The target was a HIT family protein.

Target sequence: MNEKECIFCKIAAKEIPANVVYEDSKVMAFLDIQPANKGHVLVIPKTHYTTLSEIPDTLLAEIAKVIKKVSKAVLKVTKNRAFNIVQSNGKTAGQIVMHAHFHIIPRFEDDGLSLGRLNRLPYKYEQGEDKKLMKEIRKAMME

Starting antibody Fv, with each chain numbered sequentially: VH: QVQLVQSGAEVKKPGASVKVSCKAFGYTLTNYVIHWVRQAPGQGLEWVGWINPKLGITNYAQKFQGRVTMTRDTSISTAYMELSRLRSDDTAVYYCARNGPEVAGLGIWGQGTMVTVSS VL: DIQMTQSPSSVSASVGDRVTIACRASESIFSNVNWYQQRPGKAPQLLIYAASSLHSGVPSRFSGSGSGTDFTLTINSLQPEDFATYYCQQDVSLSWTFGGGTKLEIK

This is the structural model for those sequences.
């Protein structure tokens, strides 16, 4: 990803204006300019990382704290209790801007949104496939 | 090197319109948002609005909403600000400006265009 | 809109003095304040961005501080070229706002 052409890098550098709701030296949160619902916020690292796995652990922990703080403030203002956190990694998962970003989307009764609802049959493991997969994942966790 | 060069001074009557140009040199116009800032004689700086030249998206200060139009022509690397229904209190120097690379504030300014509105 | 209130509106000082200019935002802007110097008849020039970061080529006698709503620009050991008008400006939102300015005059 070319950082010079990244829209979120430009927002972090103030080259593109935004309505900022939180900012520190490493993390910024601002209103989405095409919000899914009232109070839709984006939270980003100010440094360019494409996906979640590229974010250093310490920074990812700080981002998580900011998401919690901002979502609490947003819900107080929007006077609701329900919200989604959405973060997509890779084009196949629907990532369009290749700078890691976390959506905070307040949810309202009858808001017409369908986020994460699966309308297809669950994946069906063959006999023993899930146990084998579990062991393979556990092995990969140790590497 | 990187420069913003503005059109020359204008004298207008009340009720007319003025269109100020801002030509970009030494960089690609569409890489940076262009801000417009004015300053009446003896007064402070007043933000008018911005244009994103890549997308043509604009945002104007409430005071100017409905009277200002910001446009661009990327083929000649030029941004424009048009102010209509001029009145005497629109007399000011009008600046275009942009951010420096990775710098938050407005680090690059045009030379200013004096617009005088008088009967 | 976020209002930016500068104080004082003018200051008289001597070469070598230390001067502090205040800027207050009507609501929290985190560290989203920039400072500009404007000499008579010239376009403004950026001094400080993000509350405390010195712009390239700005002498180290200039410094900025603050966060939230209260910000200061400090000029240590004034030089003759520092007599100008100074503006703060917020960039926390889509709509930007300048302070009213502080004119620094030679005593």
């Amino acid at each position: 990803m070319n950082e010079k052409e990244c829209i979120f890098c430009k927002i972090a550098a103030k080259e593109i204006p935004a309505n900022v709701v939180y900012e520190d030296s490493k993390v910024m949160a601002f209103l989405d300019i095409q919000p899914a619902n009232k109070g839709h916020v984006l939270v980003i690292p100010k440094t360019h990382y494409t996906t979640l796995s590229e974010i250093p652990d310490t920074l990812l922990a700080e981002i998580a704290k900011v998401i919690k703080k901002v979502s609490k403030a947003v819900l107080k203002v929007t006077k609701n209790r329900a919200f989604n956190i959405v973060q997509s990694n890779g084009k196949t998962a629907g990532q369009i801007v290749m700078h890691a970003h976390f959506h905070i989307i307040p949810r309202f009764e009858d808001d017409g949104l369908s986020l994460g609802r699966l309308n297809r049959l669950p994946y069906k493991y063959e006999q023993g496939e899930d146990k084998k997969l579990m062991k393979e994942i556990r092995k990969a966790m140790m590497e | 090197q990187v420069q913003l060069v503005q059109s020359g001074a204008e004298v207008k009557k009340p009720g007319a319109s003025v269109k100020v140009s801002c030509k970009a040199f030494g960089y690609t116009l569409t890489n940076y948002v262009i801000h417009w800032v004015r300053q009446a004689p003896g007064q402070g700086l007043e933000w008018v609005g911005w244009i994103n030249p890549k997308l043509g998206i604009t945002n104007y200060a409430q005071k100017f909403q409905g009277r200002v139009t910001m446009t661009r022509d990327t083929s000649i690397s030029t941004a424009y600000m048009e102010l209509s229904r001029l009145r005497s209190d629109d007399t000011a120097v009008y600046y275009c400006a942009r951010n420096g690379p990775e710098v938050a504030g407005l680090g690059i300014w045009g030379q200013g265009t004096m617009v005088t509105v008088s009967s | 809109d976020i209002q930016m209130t500068q104080s004082p509106s003018s200051v008289s000082a001597s070469v070598g003095d230390r001067v502090t200019i205040a800027c207050r935002a009507s609501e929290s802007i985190f560290s989203n304040v920039n400072w500009y110097q404007q000499r008579p008849g010239k376009a403004p020039q950026l001094l400080i961005y993000a509350a405390s970061s010195l712009h390239s080529g700005v002498p180290s006698r200039f410094s900025g501080s603050g966060s939230g709503t209260d910000f200061t620009l400090t000029i240590n050991s004034l030089q003759p070229e520092d007599f100008a008008t100074y503006y703060c400006q917020q960039d926390v939102s889509l709509s930007w706002t300048f302070g009213g300015g502080t004119k620094l005059e030679i005593k």

All structures here were modelled, and all effects on binding were predicted from those models rather than measured.

Round 1 tried heavy-chain E102G, which raised the predicted affinity relative to the starting design. The glutamate in this CDR-H3 position had hydrogen-bonded to target E15 through its backbone, and glycine kept that bond. The gain may have come from removing a negative charge near the target's own glutamate. This variant became the incumbent, the design on which further substitutions were made.

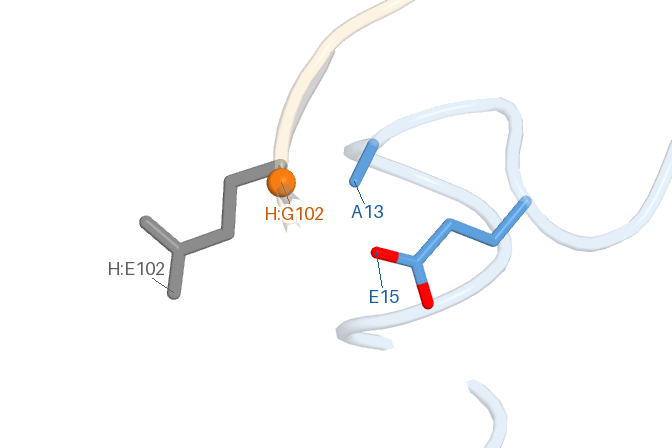
Heavy-chain E102G near target A13 and E15, with the old side chain in gray, the new residue in orange and the target's residues in blue. Throughout, dashed lines are the polar contacts of just the one model drawn; the description keeps to bonds found in a majority of the models.

With heavy-chain N31T and A104R plus light-chain F30S in round 2, the modelled association deteriorated sharply. Heavy-chain N31 had made a backbone hydrogen bond to target K10, heavy-chain A104 had rested against target K14, and light-chain F30 had covered target V20 through E23. The variant could not be placed reliably, so its contacts were unknown. Lost aromatic packing or a bulky cation beside the lysine could each have hurt, and the incumbent stayed.

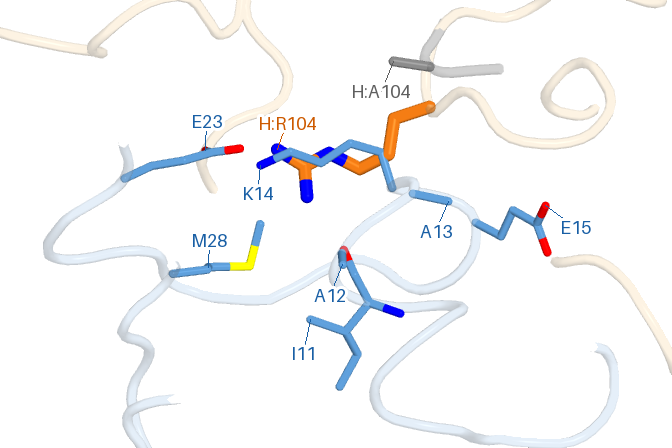
Heavy-chain A104R, overlaid on the earlier design's pose, near target A13, K14, E15 and E23.

In round 3, heavy-chain V33N made the binder much less sticky in the prediction and was discarded. This CDR-H1 valine had sat against target I16 and P17, whereas the asparagine variant gave no trustworthy binding geometry. Asparagine is similar in size but polar, and those two hydrophobic side chains probably offered its amide nothing to replace the water it would shed.

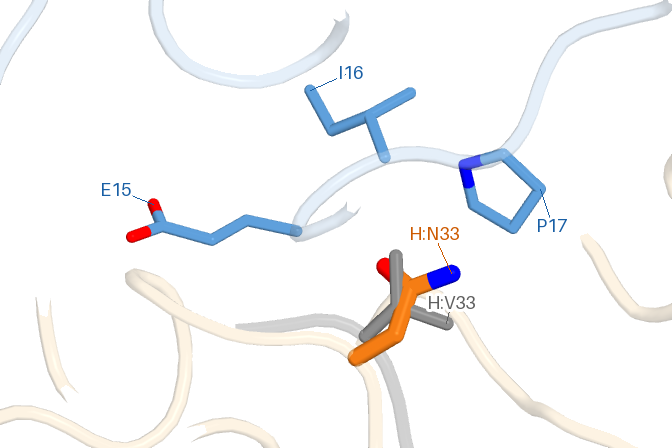
Heavy-chain V33N beside target E15, I16 and P17.

Round 4 tested light-chain F30R, which greatly lowered the computed affinity relative to the incumbent and was dropped. The CDR-L1 phenylalanine had lain across target V20 and the strand residues V21, Y22 and E23. With arginine, no dependable complex emerged. A positive charge might have looked attractive near target E23, but the result suggested that this patch needed the ring's broad nonpolar face.

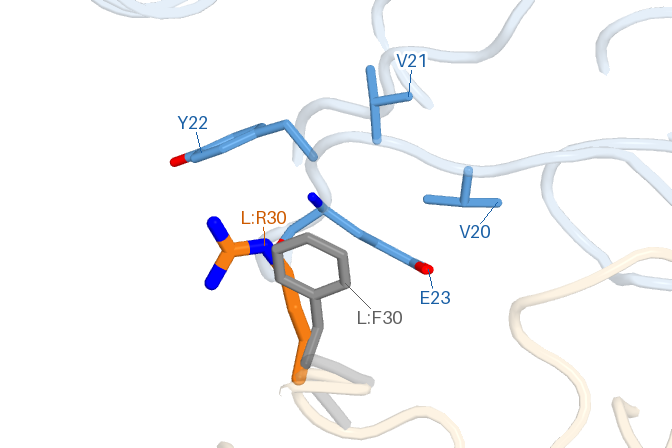
Light-chain F30R, overlaid on the earlier design's pose, with target V20, V21, Y22 and E23.

With heavy-chain P101R and A104S plus light-chain D91S in round 5, predicted association fell steeply, leaving the incumbent in place. Heavy-chain P101 had only grazed target E15, but heavy-chain A104 and light-chain D91 had both pressed against target K14, the aspartate also bonding to it through its backbone. The new arrangement was too uncertain to read. Disturbing the lysine's surroundings was one plausible cause, and losing proline's restraint on CDR-H3 was another.

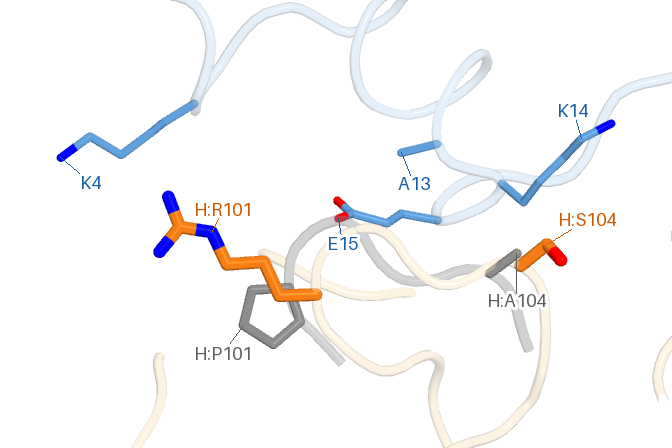
Heavy-chain A104S and P101R with target K4, A13, K14 and E15.

In round 6, heavy-chain A104D alone left the binder with a far weaker predicted grip and was rejected. Alanine had touched target K14, so aspartate might have formed a salt bridge, yet the variant found no convincing placement. Together with the arginine and serine variants, which carried other changes, this suggested a snug spot suited to a small nonpolar side chain.

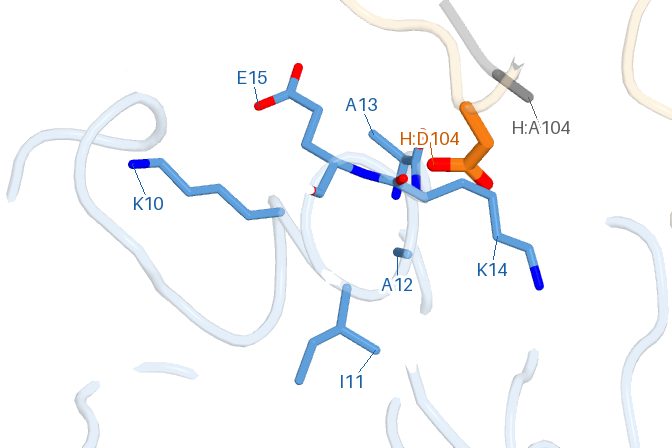
Heavy-chain A104D, overlaid on the earlier design's pose, alongside target K10 through E15.

Round 7 brought light-chain N32S, which raised the predicted affinity and joined E102G in the incumbent. Serine kept both of the asparagine's hydrogen bonds, to target K14 and E23, and a salt bridge appeared between light-chain D91 and target K14. The shorter side chain may have let that charged pair settle closer together.

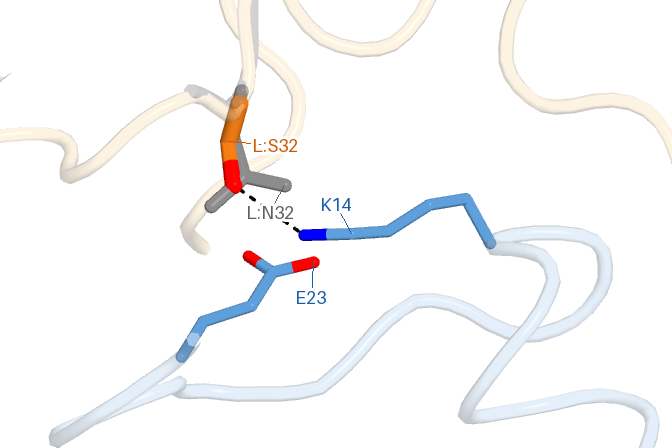
Light-chain N32S with target K14 and E23.

With heavy-chain Y32I and G100Q plus light-chain V33L in round 8, the modelled association seemed to hold, and the incumbent was retained. Isoleucine preserved the tyrosine's packing against target E15 and also reached target K10. Glutamine, like the glycine, only brushed target E15, and light-chain position 33 had no lasting contact either way.

Nearby, heavy-chain V33 gained a backbone-to-backbone bond with target E15 but lost touch with target I16. Heavy-chain N99 moved its hydrogen bond from the backbone of target K14 to that of A13, and heavy-chain N31 lost its bond to target K10. These gains and losses apparently cancelled.

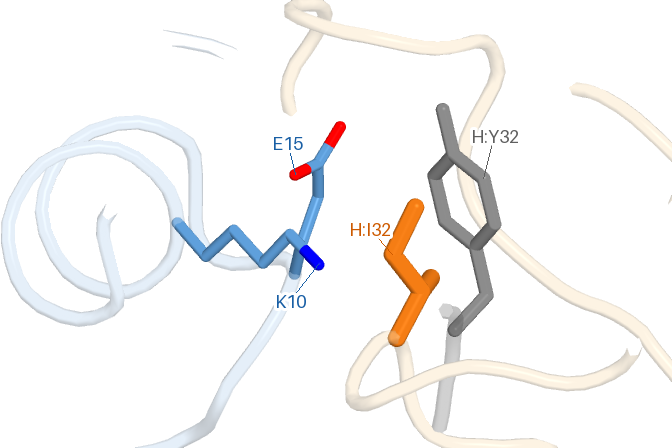
Heavy-chain Y32I with target K10 and E15.

In round 9, light-chain W96Y left the binder about as sticky as before in the prediction and was not adopted. Both rings lay against target P17. Aromatic faces commonly pair well with proline, and the smaller one seemed sufficient at this CDR-L3 position.

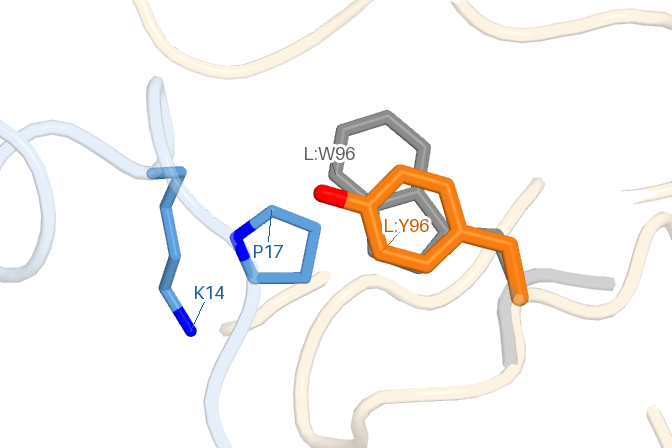
Light-chain W96Y near target K14 and P17.

Round 10 combined heavy-chain Y32R with light-chain F30V and S93N, and the expected affinity dropped far below that of the incumbent, which stayed. The tyrosine had leaned on target E15, the phenylalanine had spanned target V20 through E23, and the serine had skimmed target P17 through N19. No reliable structure showed what replaced these contacts. Round 4 made the missing phenylalanine a reasonable suspect, although the three effects could not be separated.

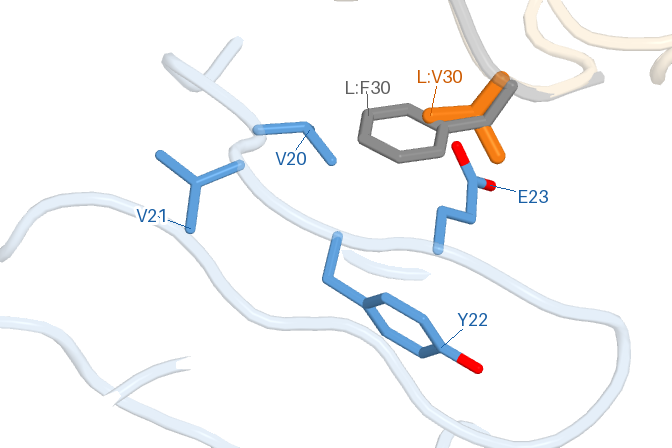
Light-chain F30V, overlaid on the earlier design's pose, with target V20 through E23.

With heavy-chain G100E plus light-chain L94A and W96Y in round 11, the predicted association improved, and all three entered the incumbent. Alanine gave up the leucine's packing against target N19 but kept the backbone hydrogen bond to it, along with the contacts to target P17 and A18. It also gained a backbone-to-backbone bond with target A18, while neighbouring light-chain S93 gained a hydrogen bond to target N19.

The tyrosine again took over the contact with target P17, and heavy-chain position 100 still hardly reached target E15. Trimming the leucine may have let CDR-L3 fit the target loop more closely, but the improvement could be credited only to the set.

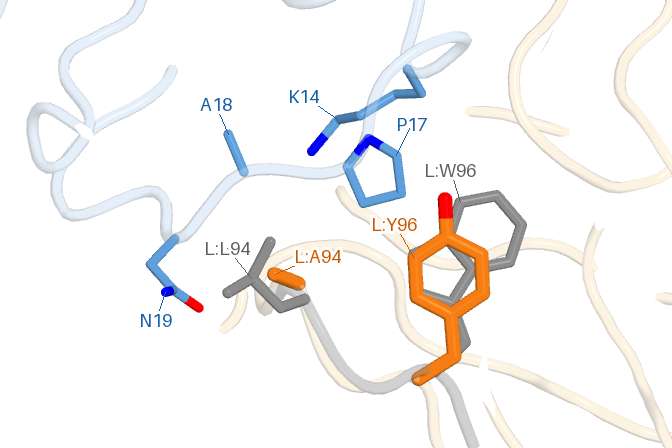
Light-chain L94A and W96Y with target K14, P17, A18 and N19.

In round 12, heavy-chain Y32H made no clear difference to the binder's computed grip, so tyrosine remained. Histidine made only glancing contact with target E15, where tyrosine had packed against it. As in round 8, the tyrosine ring did not appear to be essential.

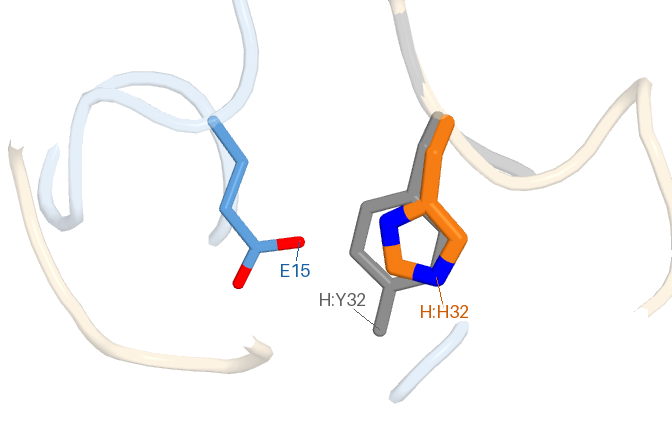
Heavy-chain Y32H beside target E15.

Round 13 introduced heavy-chain N31Y and P101G with light-chain F30M, a set that lowered the predicted affinity and was put aside. Heavy-chain position 31 kept its backbone bond to target K10, and position 101 stayed at the fringe of target E15. The phenylalanine, which by then covered target V21, Y22 and E23, gave way to a methionine touching V20, V21 and Y22. Light-chain S32 also lost its hydrogen bond to target E23. Weaker engagement of that glutamate was a possible cause, as was a floppier CDR-H3.

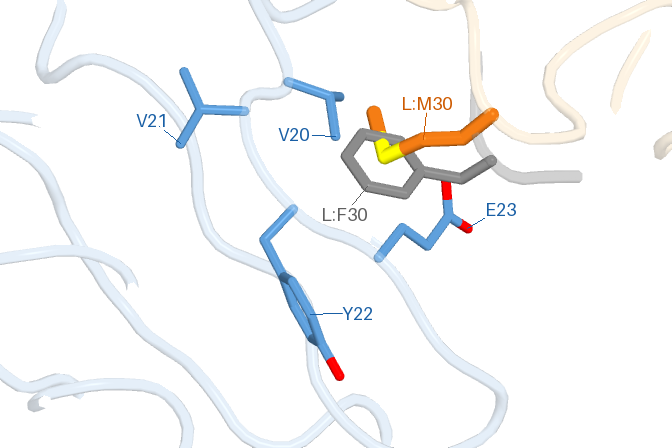
Light-chain F30M with target V20, V21, Y22 and E23.

With light-chain S32N, A94L and Y96W in round 14, the modelled association deteriorated, and the incumbent stood. These substitutions restored the starting light chain. Asparagine still bonded to target K14 and E23, tryptophan still met target P17, and packing returned between the leucine and target N19 and between light-chain F30 and target V20.

However, the backbone bond to target A18 disappeared, as did the salt bridge from light-chain D91 to target K14 and the bond from light-chain S93 to target N19. This mirrored rounds 7 and 11, suggesting that those polar contacts were worth more than the recovered packing.

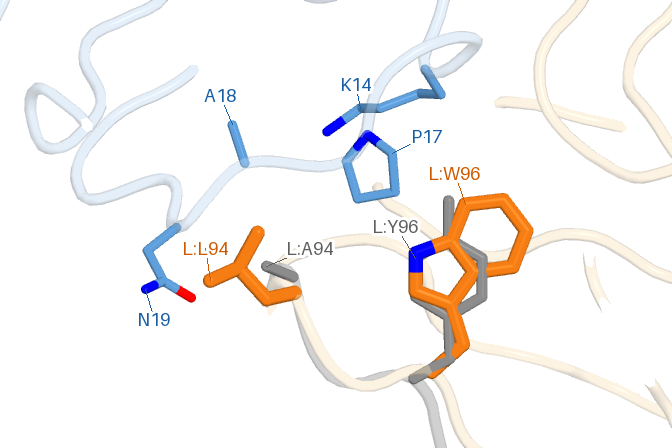
Light-chain A94L and Y96W with target K14, P17, A18 and N19.

The best design overall came from round 11 and carried heavy-chain G100E and E102G with light-chain N32S, L94A and W96Y. It was predicted to bind far better than the starting antibody, and its interface was modelled with confidence.

Final design: VH: QVQLVQSGAEVKKPGASVKVSCKAFGYTLTNYVIHWVRQAPGQGLEWVGWINPKLGITNYAQKFQGRVTMTRDTSISTAYMELSRLRSDDTAVYYCARNEPGVAGLGIWGQGTMVTVSS VL: DIQMTQSPSSVSASVGDRVTIACRASESIFSSVNWYQQRPGKAPQLLIYAASSLHSGVPSRFSGSGSGTDFTLTINSLQPEDFATYYCQQDVSASYTFGGGTKLEIK

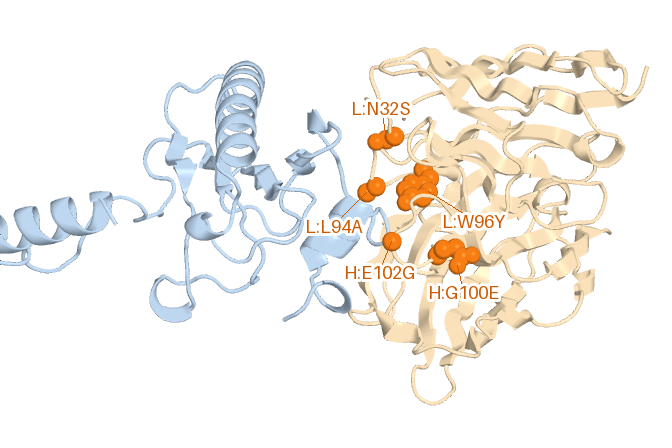
The whole final complex, with the target in pale blue, the binder in pale orange and the side chains that differ from the start as orange spheres.

Taken together, the predictions favored a binder that met the target's K10 to E23 stretch with nonpolar anchors and close hydrogen bonding. The anchors were a phenylalanine at light-chain 30 against the target strand, a valine at heavy-chain 33 against target I16 and P17, and a small alanine at heavy-chain 104 against target K14. Target P17 also had aromatic partners in heavy-chain W50, which was never varied, and either tyrosine or tryptophan at light-chain 96.

Around those anchors, the predictions favored small residues: glycine at heavy-chain 102, a serine at light-chain 32 that bonded to target K14 and E23, and, as part of a combination, alanine at light-chain 94. Heavy-chain 32 tolerated some variation. The changes to avoid were polar or charged replacements at the three anchors, even where a nearby target charge seemed to invite a salt bridge.